# Designing a minibinder against a PadR family regulator

The target is a PadR family transcriptional regulator from a Gemmatimonadota bacterium, possibly just one domain of it. The site spans a helical face, neighboring strands and an acidic loop.

Target sequence: MEKVGEFELLVLLAILRQEEEPYANRVREDLEENAGRRVTRGALYRTLDRLAKKGLLEWELEPSSVPERGGHPMRRLLVTEEGVAAASASREVLLRYFEALGPIGPA

The starting binder has 79 residues: MSRAERQAAVAEGLLRRIEKQLGKGGEADARFIAKVAVIQLRDPELQDAFVEAISKISPELGEEMRERVERIRERRARR

This is the structural model for those sequences.
């Protein structure tokens, strides 16, 4: 099973949260809004490339119909089975640590 | 590979992982995987087949995923 670093995990999760528009621009917005991480396009694309080389991510080029993007094609991101498995494995480990530390929410 | 073929391959792999998790008592992990799967599967026929397959493995999980797919479709229809 491929291992992911913290930022790679955040990127996978940000993609998985996109119900409608799993594109890099929405992923950048999600990371800033929900994780407090400002990420350059270059850094994000390098991470996307690493995830793809690991087999955790794929993408499909789509013709853009959104005028704001100047008509350039967009990459629709798809987390692979292995990508979901890697995210699930990381989640399981983190939850075990939280459970071992006891209740965090209201008593 | 076409979009449909990619999504079908992802769905088959995720279904196998859900079944494996449920077989070893990993209900929370199976639920996580199912939840993210129904978001990524955009083909309504594939979504329905995926939820049907889950229902045969776990009726409770299948019912939850059916409700989630309905909410997703409602949001998509408003676009």
């Amino acid at each position: 099973m491929e291992k992911v670093g913290e930022f790679e995990l955040l990127v996978l999760l940000a993609i998985l949260r996109q119900e409608e528009e799993p594109y890099a621009n929405r992923v950048r917005e999600d990371l800033e809004e929900n994780a407090g991480r400002r990420v350059t396009r270059g850094a994000l694309y390098r991470t996307l490339d690493r995830l793809a080389k690991k087999g955790l991510l794929e993408w499909e080029l789509e013709p853009s119909s959104v005028p704001e993007r100047g008509g350039h094609p967009m990459r629709r991101l798809l987390v692979t089975e292995e990508g979901v498995a890697a995210a699930s494995a990381s989640r399981e480990v983190l939850l075990r640590y939280f459970e071992a530390l006891g209740p965090i929410g209201p008593a | 590979m076409s979009r449909a073929e990619r999504q079908a391959a992802v769905a088959e792999g995720l279904l196998r992982r859900i079944e494996k998790q449920l077989g070893k008592g990993g209900e929370a992990d199976a639920r996580f995987i199912a939840k993210v799967a129904v978001i990524q599967l955009r083909d309504p026929e594939l979504q329905d087949a995926f939820v049907e397959a889950i229902s045969k493995i776990s009726p409770e999980l299948g019912e939850e995923m059916r409700e989630r797919v309905e909410r997703i479709r409602e949001r998509r229809a408003r676009r």

All structures and outcomes here are computed, and none has been tested at the bench. Every change is in the binder, and each variant is compared with the baseline, the best design so far.

## Helices 1 and 2

The Leu14Arg and Arg17Asn variant is predicted to bind far less strongly than the baseline. In helix 1, Leu14 packs against the target's Glu81 and Val84, while Arg17 touches its Ala85 and forms a salt bridge with Glu81. The variant has no reliable placement, but burying a charge and removing a bridge are both plausible costs.

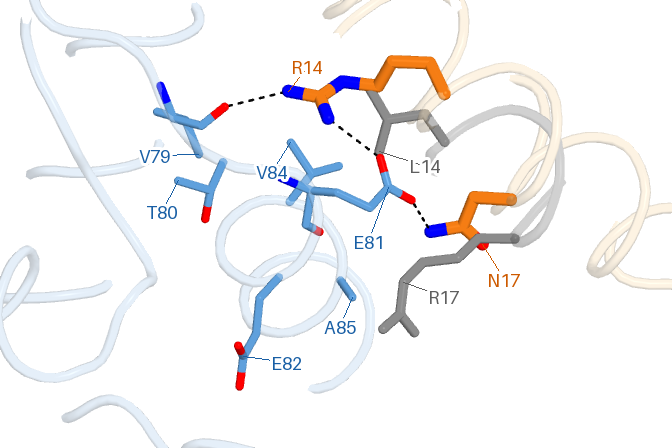
Leu14Arg and Arg17Asn near the target's Glu81, Val84 and Ala85, with old side chains gray, new ones orange and target residues blue. Throughout, dashed lines are the polar contacts of just the one model drawn; a bond that most other predictions lack is treated as absent in the text.

With Arg17Phe and Asp29Gln, the modelled hold is much looser, and the pose is uncertain. Asp29, in helix 2, pairs with the target's Arg91 but sits near the like-charged Glu92. Neither replacement is charged, so neither can keep its predecessor's salt bridge.

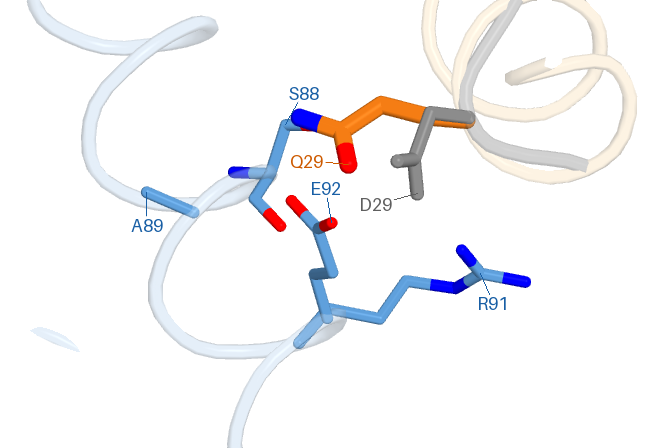
Asp29Gln, overlaid on the baseline pose, near the target's Arg91 and Glu92.

Arg6Leu with Val36Ile is expected to lower affinity. Arg6 bridges to the target's Glu60 and rests on its Leu78, while Val36 covers its Leu16 and Val84. Lost charge or added bulk could be responsible, and there is no dependable structure to tell them apart.

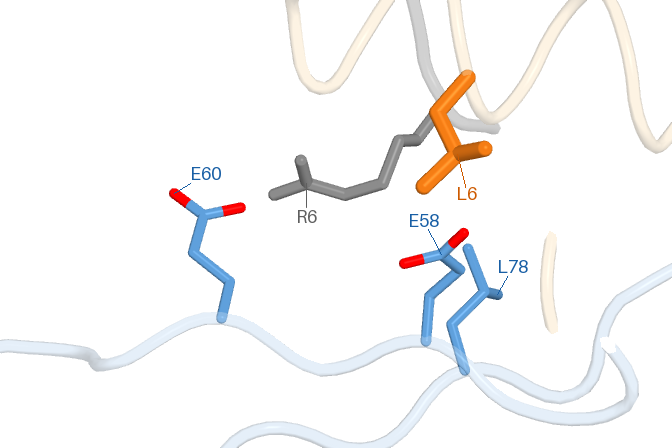
Arg6Leu near the target's Glu58, Glu60 and Leu78.

Carrying Phe32Leu and Ile72Val, the binder is predicted to bind far worse, with no convincing pose. Phe32 lies across the target's Ala87, Ser88 and Arg91, whereas Ile72 in helix 4 only grazes its Glu19. Losing the broad ring seems the likelier cost, although Ile72 could support the binder's own fold.

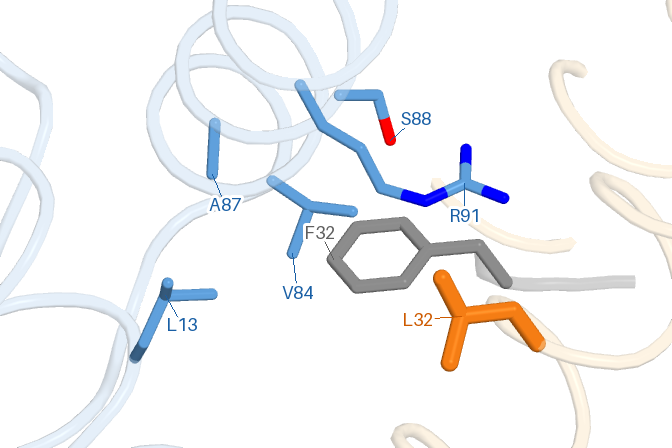
Phe32Leu near the target's Ala87, Ser88 and Arg91.

## The end of helix 2 and the helical face

Leu14Met plus Ile39Tyr is predicted to weaken binding sharply. Methionine puts a more flexible chain where leucine meets the target's Val84, and tyrosine puts a large ring where Ile39 meets its Glu19. Either might spoil the fit, but the complex is too uncertain to show how.

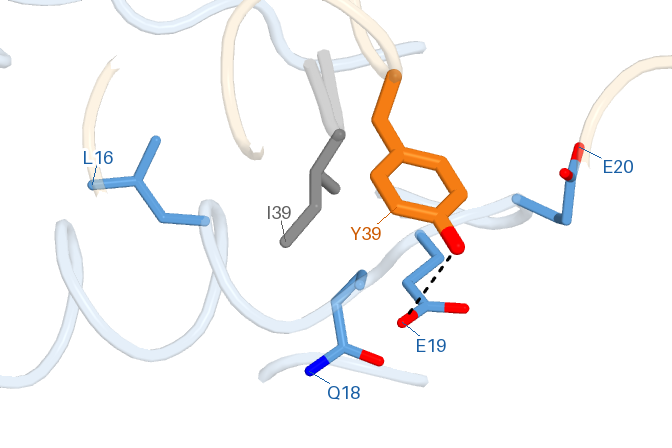
Ile39Tyr near the target's Leu16 and Glu19.

Together, Gln40Tyr and Arg42Lys greatly decrease computed affinity and leave the placement unresolved. Gln40 packs against the target's Leu16, Leu78 and Val79 and hydrogen-bonds to the Val79 backbone. Arg42, in the following loop, bonds to the target's backbone at Glu19. Such bonds need precise geometry, which the replacements may not reproduce.

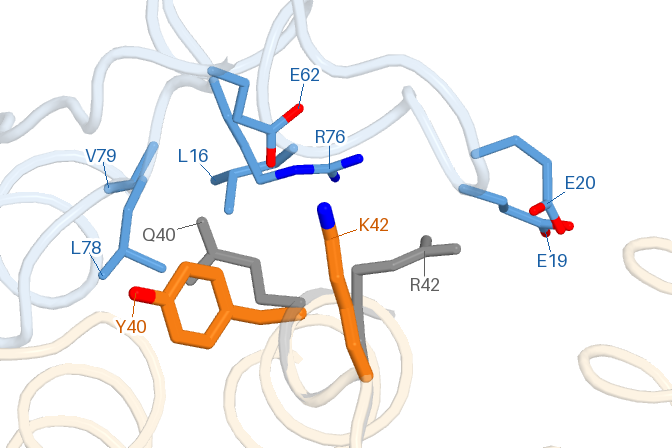
Gln40Tyr and Arg42Lys, overlaid on the baseline pose, near the target's Glu19, Leu78 and Val79.

The Arg17Ser and Arg75Lys variant seems to bind far less strongly, by prediction. The two arginines bridge to the target's Glu81 and Glu19, respectively. No trustworthy pose emerges, but lysine keeps its charge while serine gives up both charge and reach, making position 17 the stronger suspect.

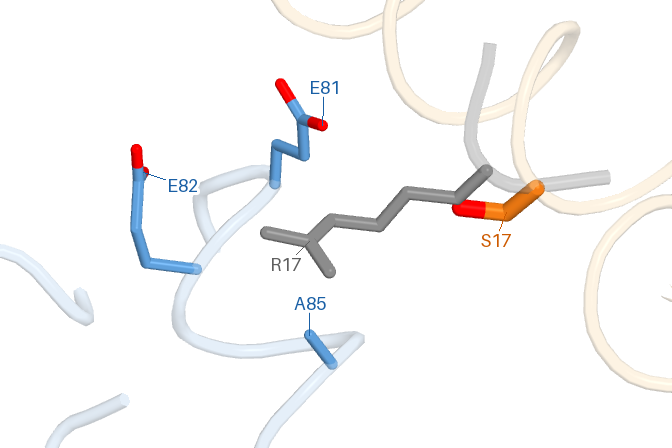
Arg17Ser near the target's Glu81 and Ala85.

Gly13Asn with Gln40Val gives a much looser predicted hold and no settled structure. Gly13 makes only slight contact with the target's Glu81. Valine at position 40 has no amide to offer the target's Val79 backbone, which may account for some of the loss.

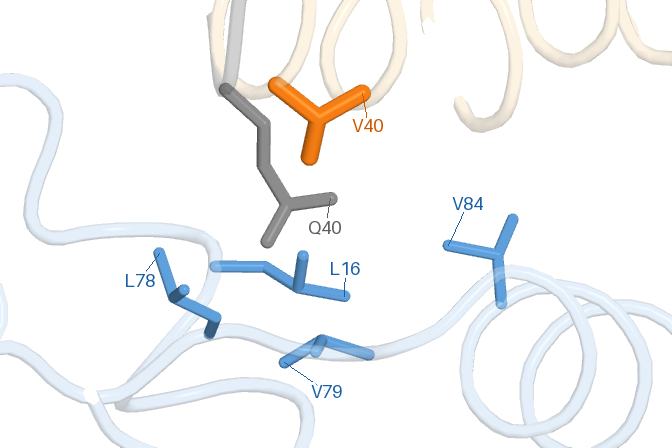
Gln40Val near the target's Leu16, Leu78 and Val79.

Leu14Gln and Ile39Val are expected to lower affinity steeply. One brings a polar group to the contact with the target's Val84, and the other trims the side chain resting on its Glu19. Poorer packing is a reasonable guess, though the binder's position is unclear.

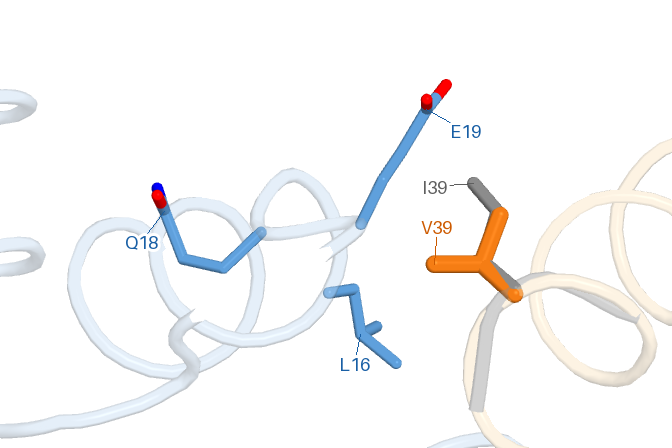
Ile39Val, overlaid on the baseline pose, near the target's Leu16 and Glu19.

Carrying Gly13Ala and Phe32Ala, the binder does far worse in the prediction and finds no clear pose. Position 13 gains a methyl beside the target's Glu81, while position 32 loses the whole ring that covers its Ala87, Ser88 and Arg91. As with Phe32Leu, the missing surface probably matters.

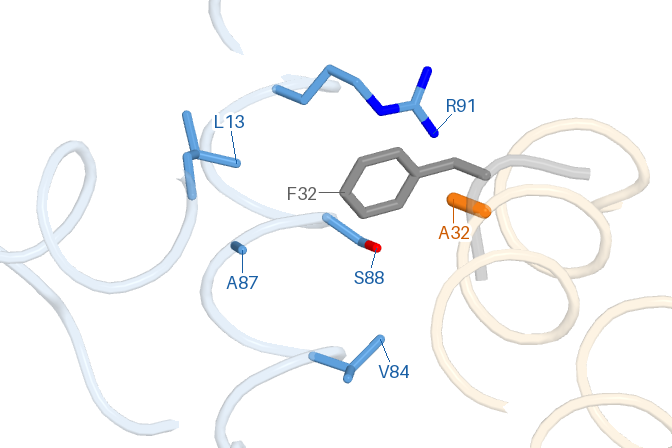
Phe32Ala near the target's Ala87, Ser88 and Arg91.

## Helix 4 and the acidic loop

Leu14Val with Arg76Gln is predicted to weaken binding. Valine shortens the side chain facing the target's Val84. The binder's Arg76 bonds to the target's Glu19 backbone and packs on its Glu20, so a neutral glutamine may suit this loop less well. The new contacts cannot be read reliably.

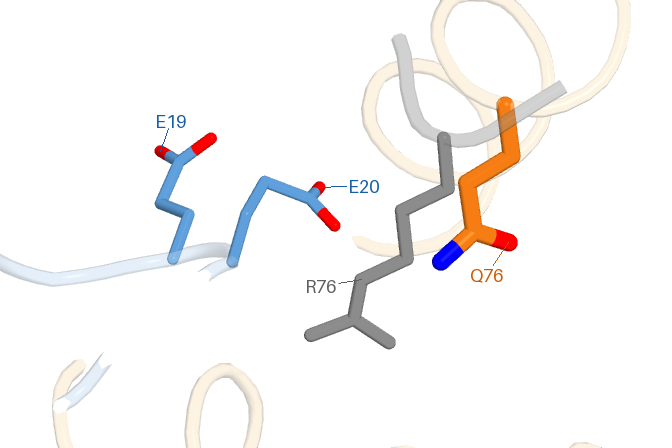
Arg76Gln, overlaid on the baseline pose, near the target's Glu19 and Glu20.

Ile72Tyr and Arg79Glu cause a large drop in computed affinity, again without a credible pose. Ile72 hardly reaches the target's Glu19, and the terminal Arg79 rests on its Glu20. Glutamate could be repelled here, and the tyrosine might disturb the binder's own packing.

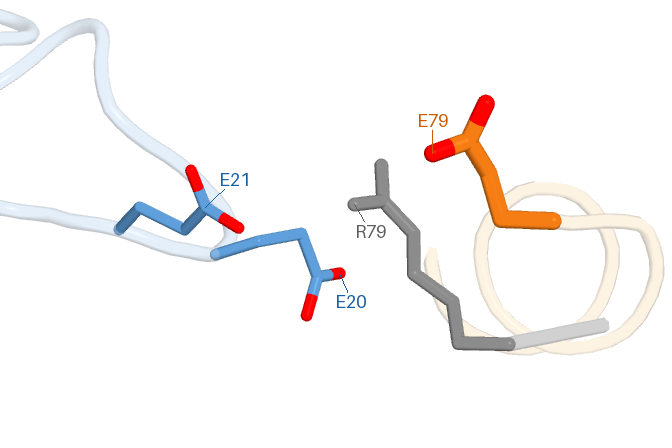
Arg79Glu, overlaid on the baseline pose, near the target's Glu20 and Glu21.

The Leu14Met and Arg76Pro variant is predicted to bind much less strongly, and its placement is doubtful. Besides altering the contact with the target's Val84 again, it removes an arginine that holds the acidic loop. Proline also lacks a backbone NH and may distort the end of helix 4.

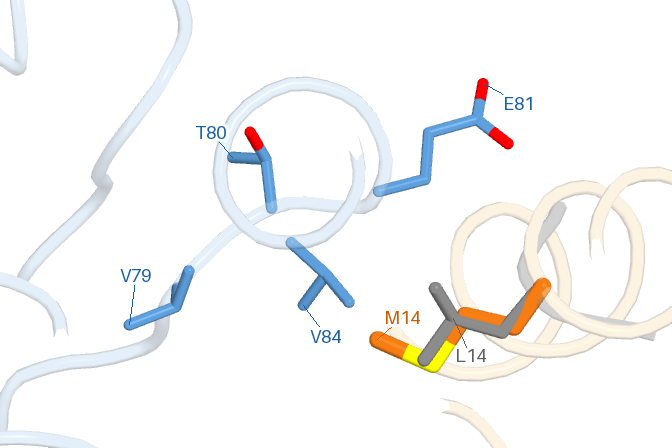
Leu14Met near the target's Glu81 and Val84.

## The strands and the helical face

With Arg3Trp and Arg75Lys, the modelled hold is far tighter, and this variant becomes the baseline. Arg3, early in helix 1, bridges to the target's Glu60 and Glu62 but lies close to the target's positive Arg76. Tryptophan instead spreads over target residues Trp59, Glu60, Arg76, Leu77 and Leu78. Lys75 keeps the bridge to the target's Glu19 and also packs against it.

Elsewhere, the binder's Gln7 reaches the target's Leu78, Val10 reaches its Thr80, and Arg42 pairs with its Glu21, although the binder's Arg76 stops packing on Glu20. A flat ring on the strands is the likeliest source of the gain, but neither change is tested alone.

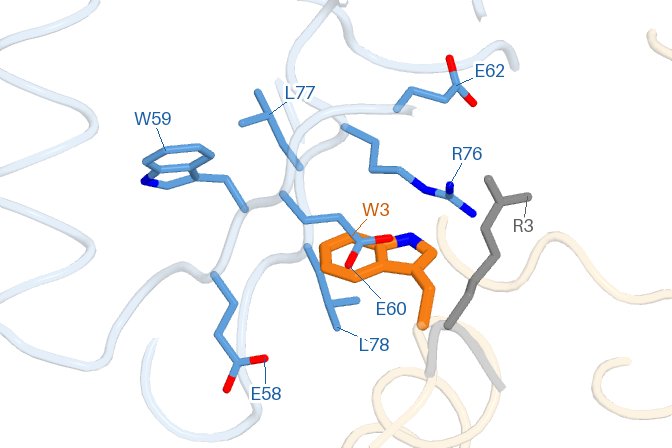
Arg3Trp near the target's Trp59, Glu60, Arg76, Leu77 and Leu78.

Arg17Glu with Asp29Asn is expected to lower affinity relative to this new baseline. Glu17 faces the target's Glu81 with a like charge, where arginine forms a bridge. Asn29 hydrogen-bonds to the target's Arg91 and Glu92, trading away both a bridge and a repulsion. The binder's Arg42 also loses its bridge to Glu21. The charge reversal looks most costly, consistent with the other losses involving Arg17.

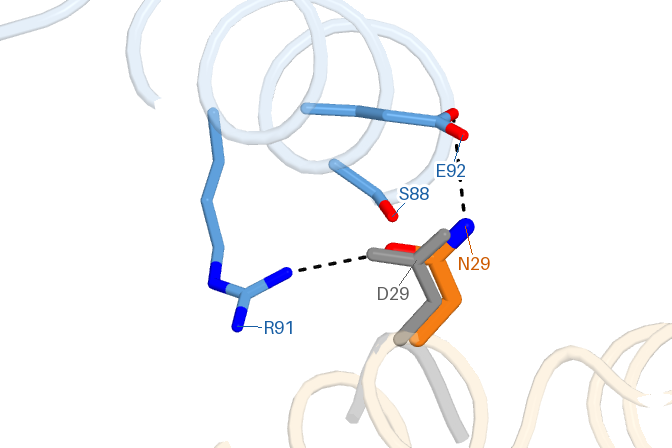
Asp29Asn near the target's Arg91 and Glu92.

Carrying Leu14Phe and Ile72Leu, the binder is predicted to bind far worse. Phe14 keeps the target's Glu81 and Val84 and adds Thr80, while Leu72 still touches its Glu19. However, Asp29 loses its bridge to the target's Arg91, and Phe32 loses contact with its Leu13 and Ala87. The larger ring may be nudging helix 2 out of place.

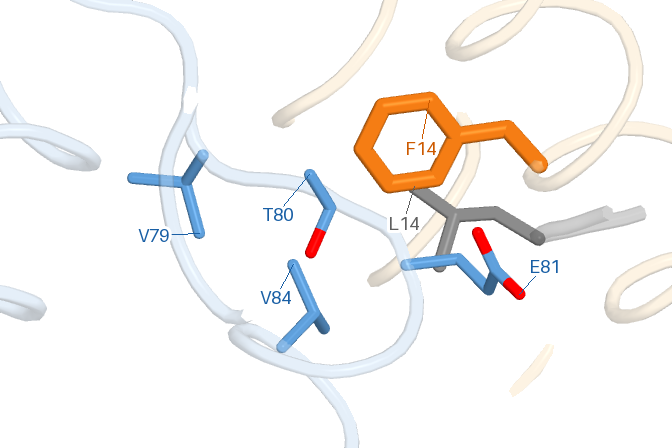
Leu14Phe near the target's Thr80, Glu81 and Val84.

Ala28Asp plus Asp29Ala is predicted to strengthen binding, and both changes join the baseline. Ala28 only brushes the target's Arg91, but Asp28 forms a salt bridge with it. Ala29 lightly touches the target's Ser88 and Glu92, and Arg42 gains a bond to its Gln18 backbone. Moving the acid along by one residue apparently keeps the attraction while easing repulsion from Glu92. This may be why it fares better than the Gln29 and Asn29 variants, which supply no replacement acid.

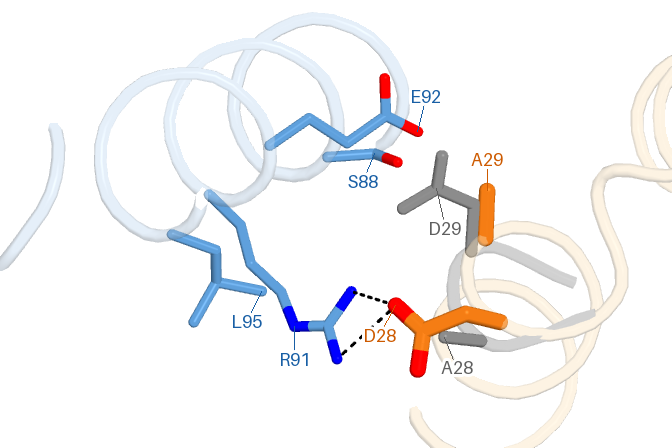
Ala28Asp and Asp29Ala near the target's Ser88, Arg91 and Glu92.

Gly13Arg with Leu14Phe greatly decreases computed affinity. Arg13 packs against the target's Glu81 without forming a bridge, and Phe14 touches the same residues as leucine. The binder shifts, however, and Trp3 loses the target's Trp59, Arg76 and Leu77. Extra bulk midway along helix 1 may be levering the tryptophan off the strands.

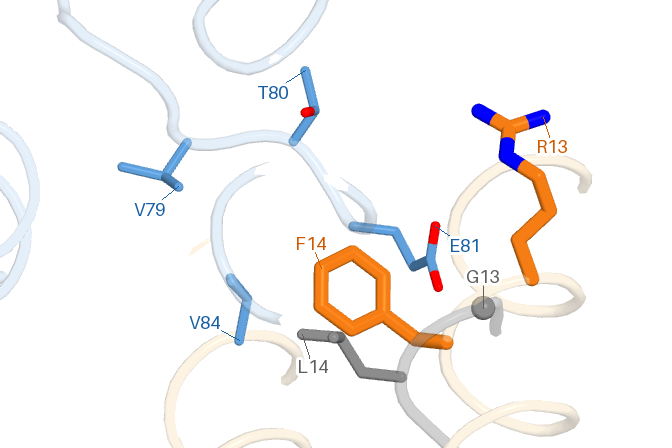
Gly13Arg and Leu14Phe near the target's Glu81 and Val84.

The Val36Tyr and Arg76Lys variant is predicted to bind far less strongly than the baseline. Tyr36 keeps the target's Leu16 but loses its Val84, suggesting a poor fit for the ring. Lys76 rests on the target's Glu20 but lacks arginine's bond to the Glu19 backbone, and Arg42 loses its bond to the Glu20 backbone.

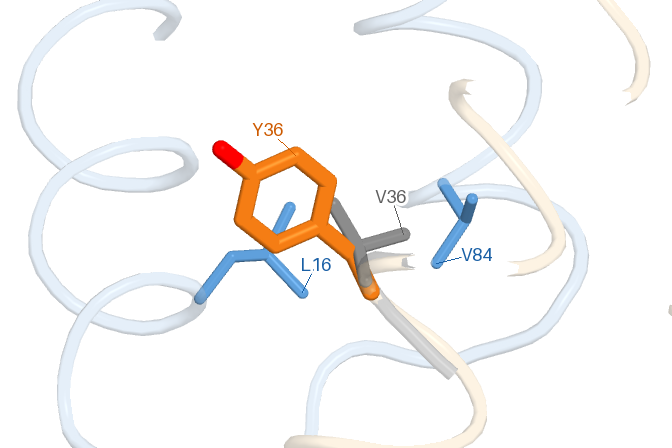
Val36Tyr near the target's Leu16 and Val84.

## The whole interface

The best design carries Arg3Trp, Ala28Asp, Asp29Ala and Arg75Lys. It is predicted to bind far better than the starting design, with a confidently modelled interface.

Final sequence: MSWAERQAAVAEGLLRRIEKQLGKGGEDAARFIAKVAVIQLRDPELQDAFVEAISKISPELGEEMRERVERIREKRARR

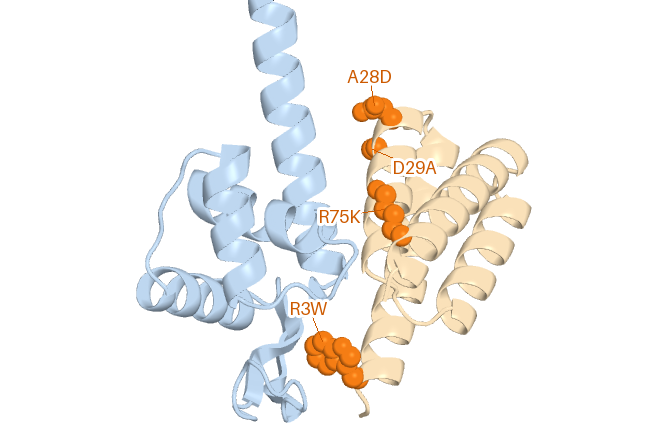
The final complex, with the target pale blue, the binder pale orange and the changed side chains as orange spheres.

Since every variant pairs two changes, preferences at single positions are inferences. The predictions favor a broad aromatic at binder position 3 on the target's strands, with Gln7 and Val10 covering its Leu78. On the helical face they favor Leu14, Ile33 and Val36 around the target's Val84, and the Phe32 ring over its Ala87 and Ser88.

For polar contacts, they favor Arg17 opposite the target's Glu81, an acid at position 28 opposite its Arg91, and Gln40 at its Val79 backbone. The acidic loop is best served by Ile39 for packing and by the positive Arg42, Lys75 and Arg76.

The predictions argue against extra bulk at binder positions 13, 14 and 36, shrinking or polarizing Leu14, trimming Phe32, replacing the side chains that bond to the target's backbone, and placing acids beside the target's glutamates.